User: The target is cutinase from Glomerellales: MSSVLLGAAMNCPASKVVVGGYSQGAAVAHRSIESLPPVAKDQIVGVLMVGDTQKMQDGSRIFSFPPDRVSFLCNPGDVICDGQLVVLAPHLDYTRRAGEGVGFLASKIGKL
The starting binder is a nanobody, numbered sequentially rather than by an antibody scheme: EVQLVESGGGLVQAGGSLRLSCVASGITISNHDMAWYRQPPGNERDWVATIYGSRTAYADSVKGRFTVSRDNAKNTLYLQMNSLEPEDTATYYCWDNTAHIWGQGTLVTVSS

Structure prediction before any mutation:
Amino acid sequence: MSSVLLGAAMNCPASKVVVGGYSQGAAVAHRSIESLPPVAKDQIVGVLMVGDTQKMQDGSRIFSFPPDRVSFLCNPGDVICDGQLVVLAPHLDYTRRAGEGVGFLASKIGKL
Amino acid sequence: EVQLVESGGGLVQAGGSLRLSCVASGITISNHDMAWYRQPPGNERDWVATIYGSRTAYADSVKGRFTVSRDNAKNTLYLQMNSLEPEDTATYYCWDNTAHIWGQGTLVTVSS
């Protein structure tokens, strides 16, 4: 993920970037975004984290990144968001919340 | 109409204690992902602590000295700050990570 985001900053510096992650993919996004130089971080206008396996461990944020640009979707009963490594039924039931996720990202794309 | 209002800041000597409050109005925060941030003079806003349900997380610099809590009956988030040091001097902000709302901030000055 980091190399793709760096590539976007180098090759498409005027572009707005959005990032999404589900479960362990959200954990990858935490590590990838936090390690970026400021120029590449500034290009990321929105991040959507769904059933995030690293959410509570990192304090419900992305390190050195504006919290206003990050949305966490966690179903009630999805204990993955609480820092437990147990996959329960709520962790598999995010399709119905896709509209919330798209709405957040669209609002961030339109605010520039 | 929706607001977060911090209070309890002031001047305190090193080694002292303060309790910050963040009162929410126009919104109920009992199930929200809430945090404290701080902005030292001339610096960026830094994460301090997060509370989500019964779980808490702290920045390493405040761990063991600061405690985040909430009182659902009063719709209020708290930050208990003990063993204060001059480097704790900052404007402290309440952040609702679910609603994406900042408070106005309260100034804490720790004198040596």

Reply: Every structure and binding outcome discussed here is computed, not measured.

User: What happens on changing the binder's Asp33 to Leu?

Reply: Asp33, in CDR1, forms a salt bridge with target Lys55 and a hydrogen bond with Ser60. Predicted affinity is far lower with leucine. No reliable binding pose emerges, plausibly because a hydrocarbon side chain satisfies neither polar partner.

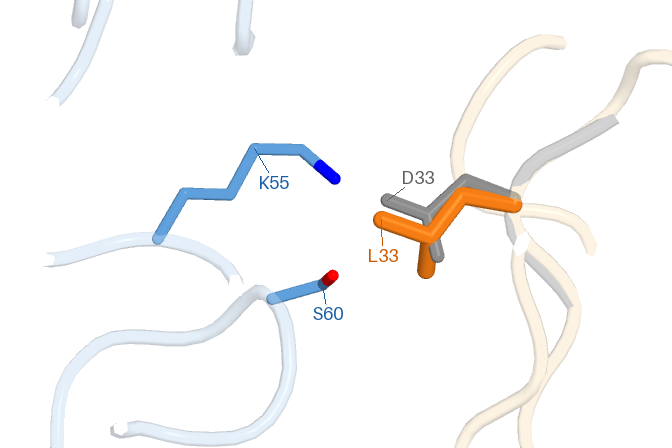
Asp33 to Leu is overlaid on the parent pose, with the old side chain gray, the new one orange, and target Lys55 and Ser60 blue. Only one of the repeated predictions is pictured each time, with dashes for its possible hydrogen bonds; the description keeps to bonds found in a majority of the models.

User: What about His100 to Lys?

Reply: This CDR3 histidine hydrogen-bonds to the backbone of target Asp68 and Val70 and rests against Asp68 and Phe104. The substitution is predicted to diminish binding. Lysine bonds to the backbone of target Pro67 and Val70 but loses the packing, suggesting that the ring matters.

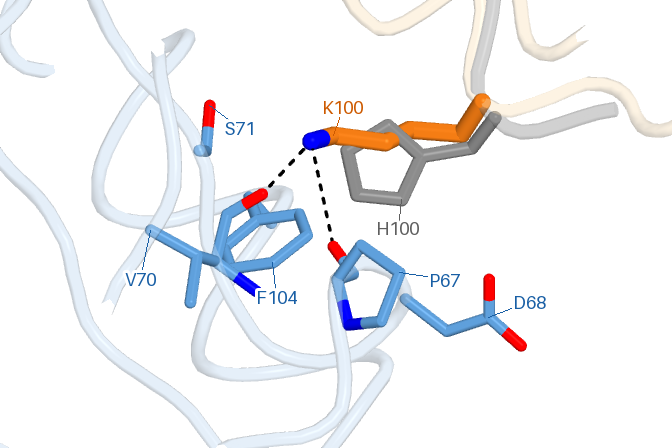
His100 to Lys is shown with target Pro67, Asp68, Val70 and Phe104.

User: And Thr56 to Ala?

Reply: Thr56, in CDR2, only grazes target Met56. Predicted affinity is essentially unchanged, so threonine stays. Alanine is just as peripheral, and a new contact between binder Tyr52 and target Asp82 brings no evident benefit.

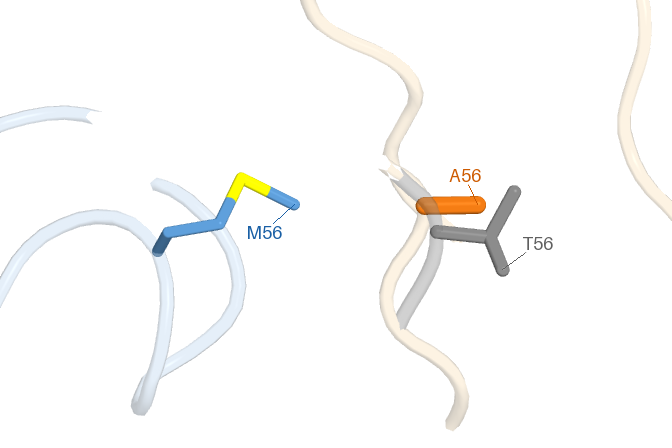
Thr56 to Ala appears beside target Met56.

User: How does His100 to Pro fare?

Reply: This replaces the ring that meets target Asp68, Val70 and Phe104. The mutant is much less likely to bind, by the model, and cannot be placed with confidence. Proline donates no hydrogen bonds and may also distort CDR3.

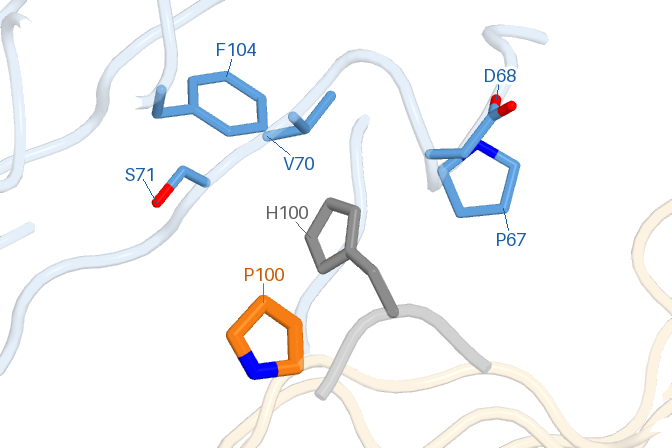
His100 to Pro is drawn with target Asp68, Val70 and Phe104.

User: And His100 to Tyr?

Reply: The same backbone hydrogen bonds and packing are at stake. Tyrosine is computed to be strongly unfavorable. Its pose is uncertain, but the longer, hydroxyl-tipped ring may not fit where histidine does.

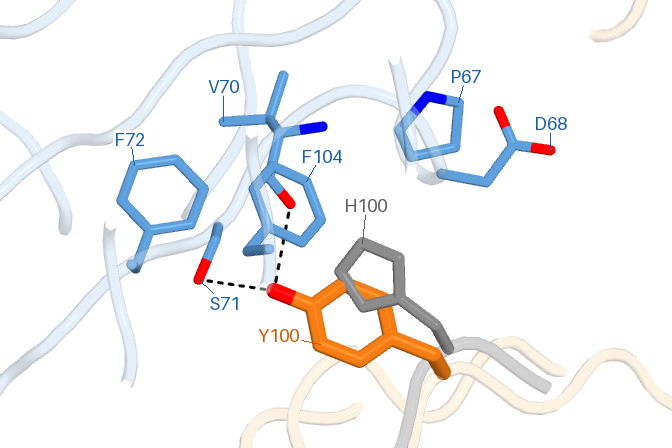
His100 to Tyr is shown near target Asp68, Val70, Phe72 and Phe104.

User: What does Tyr52 to Phe do?

Reply: Tyr52, in CDR2, lies against target Met56. Expected affinity stays about level, and the parent sequence stands. Phenylalanine keeps that contact, so the hydroxyl seems dispensable.

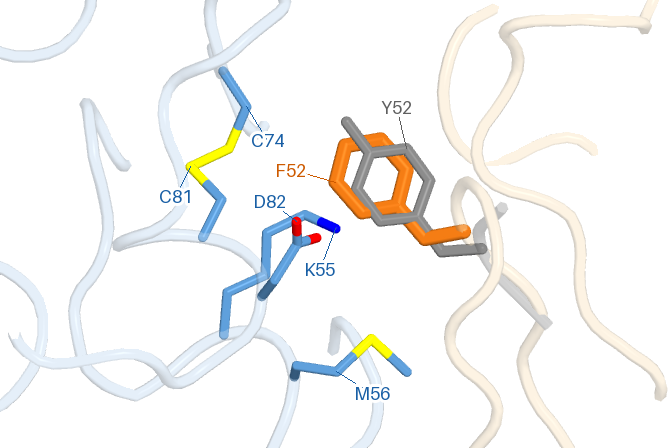
Tyr52 to Phe appears with target Met56, Cys81 and Asp82.

User: What about Ala57 to Lys?

Reply: Ala57, in CDR2, scarcely reaches target Met56 and Gly59. The substitution is predicted to boost binding, and this mutant becomes the parent sequence. Lysine lies along target Met56, Gln57 and Gly59. No salt bridge appears, so the gain probably comes from its long side chain covering surface that alanine leaves open.

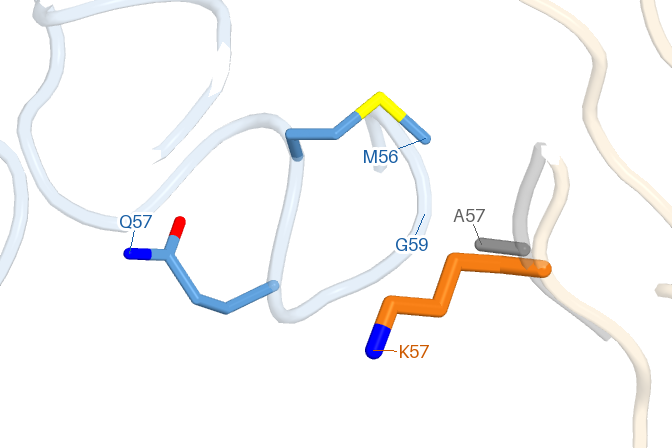
Ala57 to Lys is shown with target Met56, Gln57 and Gly59.

User: How does Tyr52 to Leu compare with that parent sequence?

Reply: The tyrosine still leans on target Met56. Predicted binding is about the same with leucine, which is not adopted. It also touches Met56, suggesting that this contact needs no aromatic ring.

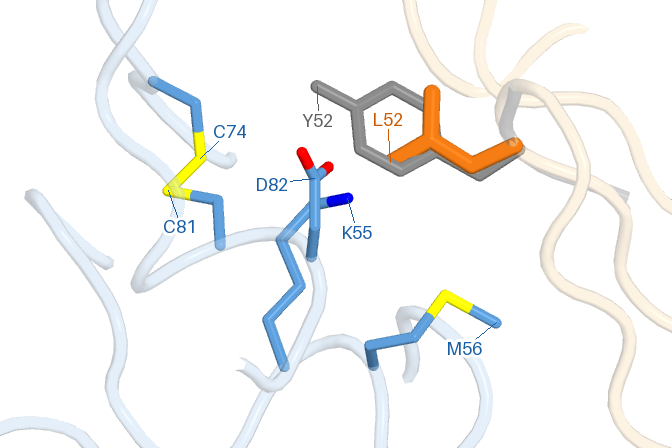
Tyr52 to Leu is drawn with target Met56, Cys81 and Asp82.

User: What about Asp33 to Leu with binder Lys57 in place?

Reply: Asp33 still pairs with target Lys55 and Ser60. Leucine is again expected to reduce affinity sharply. The model finds no dependable pose, so the added CDR2 packing apparently cannot replace these polar contacts.

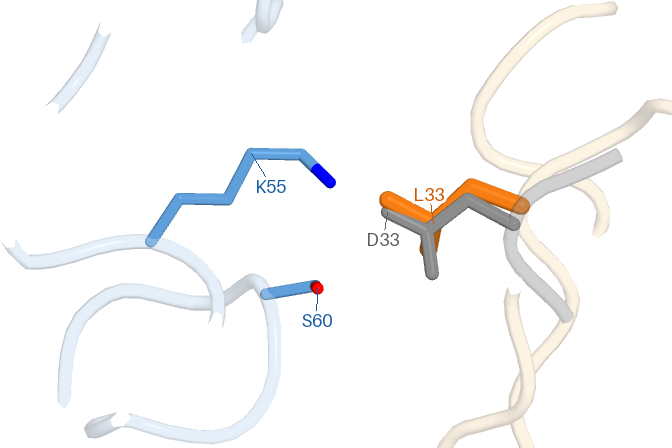
Asp33 to Leu appears with target Lys55 and Ser60.

User: And Trp95 to Leu?

Reply: Trp95, in CDR3, covers target Pro67 and Asp68. The substitution is computed to be roughly neutral, and tryptophan stays. Leucine retains only the Pro67 contact, while binder His100 loses its packing against target Asp68 and its bond to Val70. New packing may compensate: binder Asp33, Tyr52 and His100 settle against target Ser60, Lys55 and Ser71, respectively.

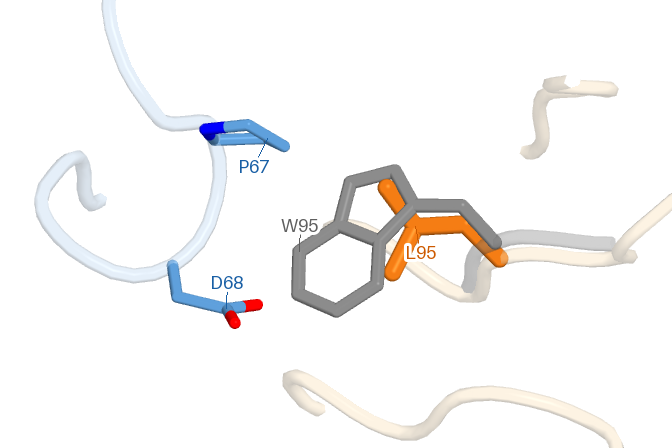
Trp95 to Leu is shown beside target Pro67 and Asp68.

User: What happens with Asp33 to Asn?

Reply: Aspartate offers a negative charge to target Lys55 and a hydrogen bond to Ser60. Predicted affinity is much lower with asparagine. It is similar in shape and keeps the Ser60 bond but loses the salt bridge, which points to charge as the key property.

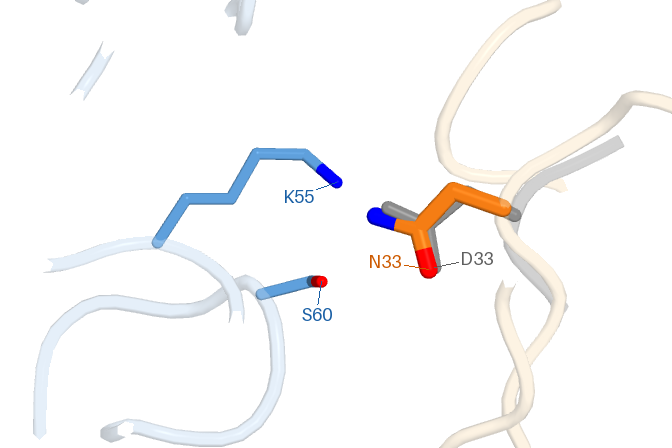
Asp33 to Asn is drawn with target Lys55 and Ser60.

User: How about Asn97 to Arg?

Reply: Asn97, in CDR3, hydrogen-bonds to the backbone of target Ser60. By the model, this mutant is far less likely to bind. Arginine trades that bond for contact with target Phe72, and binder Trp95 and His100 both stop packing against target Asp68. Its bulk probably unsettles the loop.

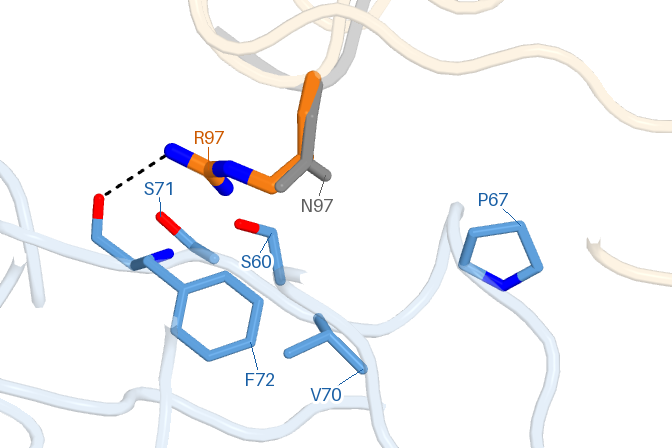
Asn97 to Arg appears with target Ser60, Pro67 and Phe72.

User: And Asp33 to Ser?

Reply: The aspartate's partners are again target Lys55 and Ser60. Serine is predicted to diminish binding, though less severely than asparagine. It too keeps the Ser60 bond without the salt bridge, which fits a need for charge. The contacts do not explain its milder penalty.

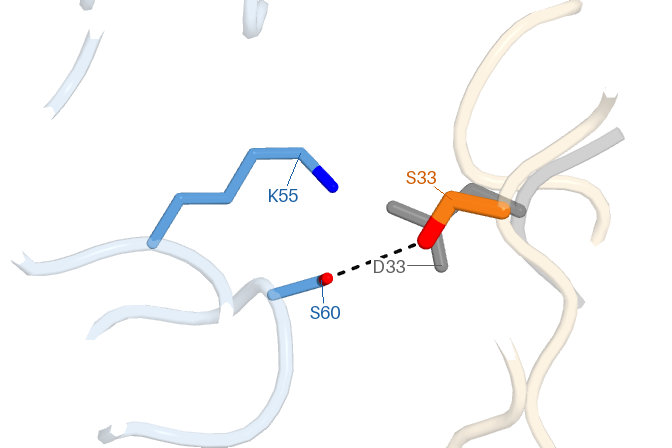
Asp33 to Ser is shown with target Lys55 and Ser60.

User: What does His100 to Phe do?

Reply: In the current parent sequence, His100 touches target Asp68 and Phe104 and bonds to the Val70 backbone. Phenylalanine is computed to be unfavorable. It sits against target Asp68, Val70, Ser71 and Phe104 but lacks the hydrogen bond. Together with the lysine mutant, this suggests that the site needs both ring packing and hydrogen bonding.

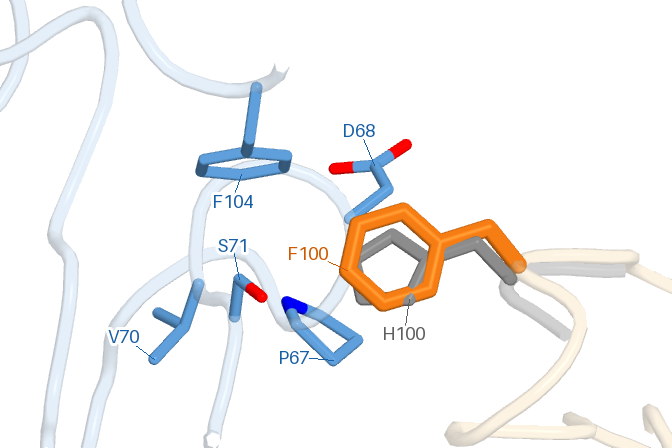
His100 to Phe is drawn with target Asp68, Val70, Ser71 and Phe104.

User: What about Asp33 to Gly?

Reply: This removes the side chain that engages target Lys55 and Ser60. It is expected to reduce affinity greatly. No convincing complex is modelled, probably because both interactions vanish, and glycine may also loosen CDR1.

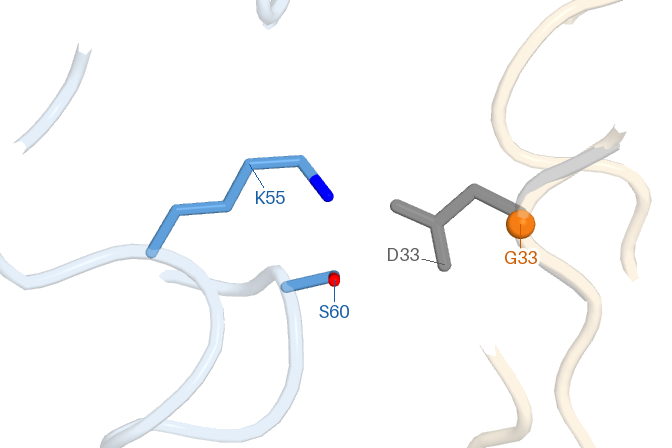
Asp33 to Gly is overlaid on the parent pose beside target Lys55 and Ser60.

User: And Thr50 to Ser?

Reply: Thr50, in CDR2, nestles against target Gly59 and hydrogen-bonds to its backbone. Predicted affinity is lower for the mutant. Serine has a hydroxyl too, yet loses the bond and only brushes Gly59. Threonine's methyl group likely supplies packing and helps aim the hydroxyl.

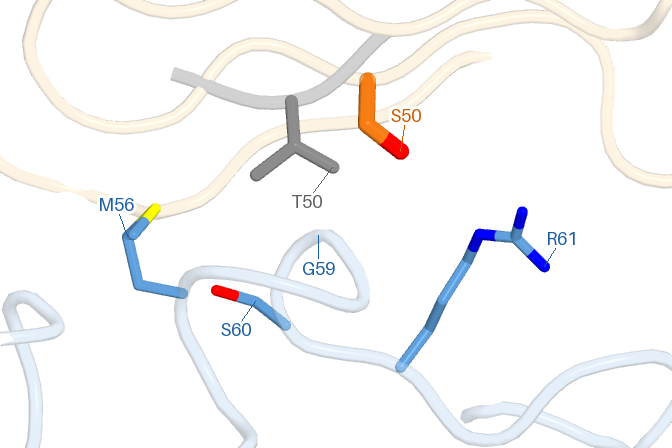
Thr50 to Ser appears with target Gly59, Ser60 and Arg61.

User: How does Arg55 to Leu fare?

Reply: The binder's Arg55, in CDR2, lies against target Met56 and bonds to the Asp82 backbone. Leucine is expected to enhance affinity, and it joins Lys57 in the parent sequence. It gives up the hydrogen bond and packs against both residues. A compact hydrophobic side chain may suit the methionine better, and removing a positive charge in the vicinity of target Lys55 may also help.

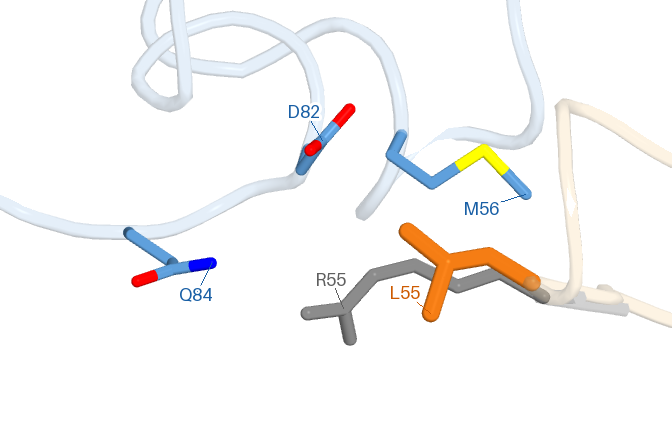
Arg55 to Leu is shown with target Met56, Asp82 and Gln84.

User: What about Tyr52 to Asp?

Reply: Tyr52 now contacts target Met56 and Cys81. Predicted affinity hardly moves, so tyrosine stays. Aspartate exchanges that packing for a salt bridge with target Lys55, apparently an even trade.

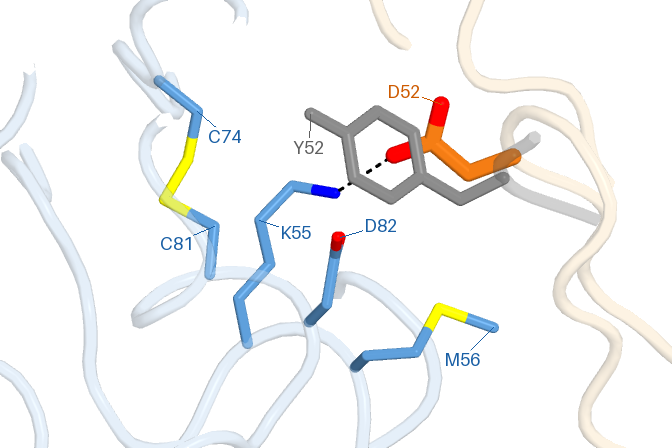
Tyr52 to Asp is drawn with target Lys55, Met56 and Cys81.

User: Which design is best overall?

Reply: The best carries Ala57 to Lys and Arg55 to Leu, and its predicted affinity is far higher than the starting binder's, with a confidently modelled interface. Its sequence is: EVQLVESGGGLVQAGGSLRLSCVASGITISNHDMAWYRQPPGNERDWVATIYGSLTKYADSVKGRFTVSRDNAKNTLYLQMNSLEPEDTATYYCWDNTAHIWGQGTLVTVSS

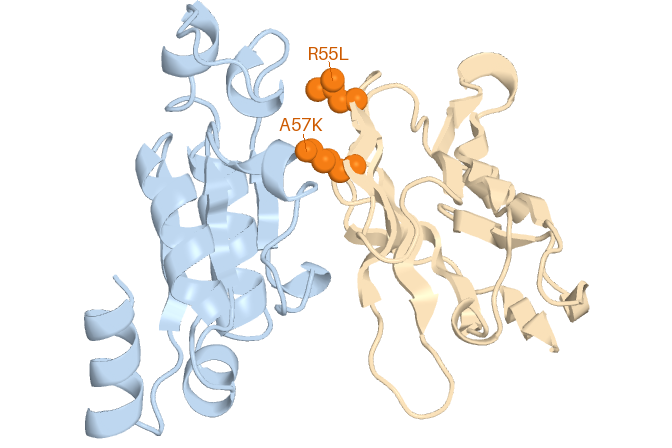
The whole final complex shows the target in pale blue and the binder in pale orange, with the substituted Leu55 and Lys57 side chains as orange spheres.

User: What does this target want from a binder?

Reply: The predictions favor precise polar anchors with packing around them. Binder position 33 needs aspartate's charge opposite target Lys55. His100 combines a compact ring with a bond to the target backbone, while Thr50 and Asn97 offer short polar side chains to the backbone of target Gly59 and Ser60.

The predicted gains lie around target Met56, with a hydrophobic leucine at binder position 55 and a long lysine at 57. Binder position 52 accepts varied chemistry, 56 tolerates alanine, and 95 tolerates leucine. In the binder's framework, Tyr37 meets target Pro67, Trp47 meets Gly59 and Arg61, and Trp102 meets Pro67 and Asp68, though no mutant tests these aromatics.

The models argue against neutralizing binder Asp33, trimming Thr50 to serine, putting arginine at 97, or replacing His100 with lysine, proline or a larger aromatic ring.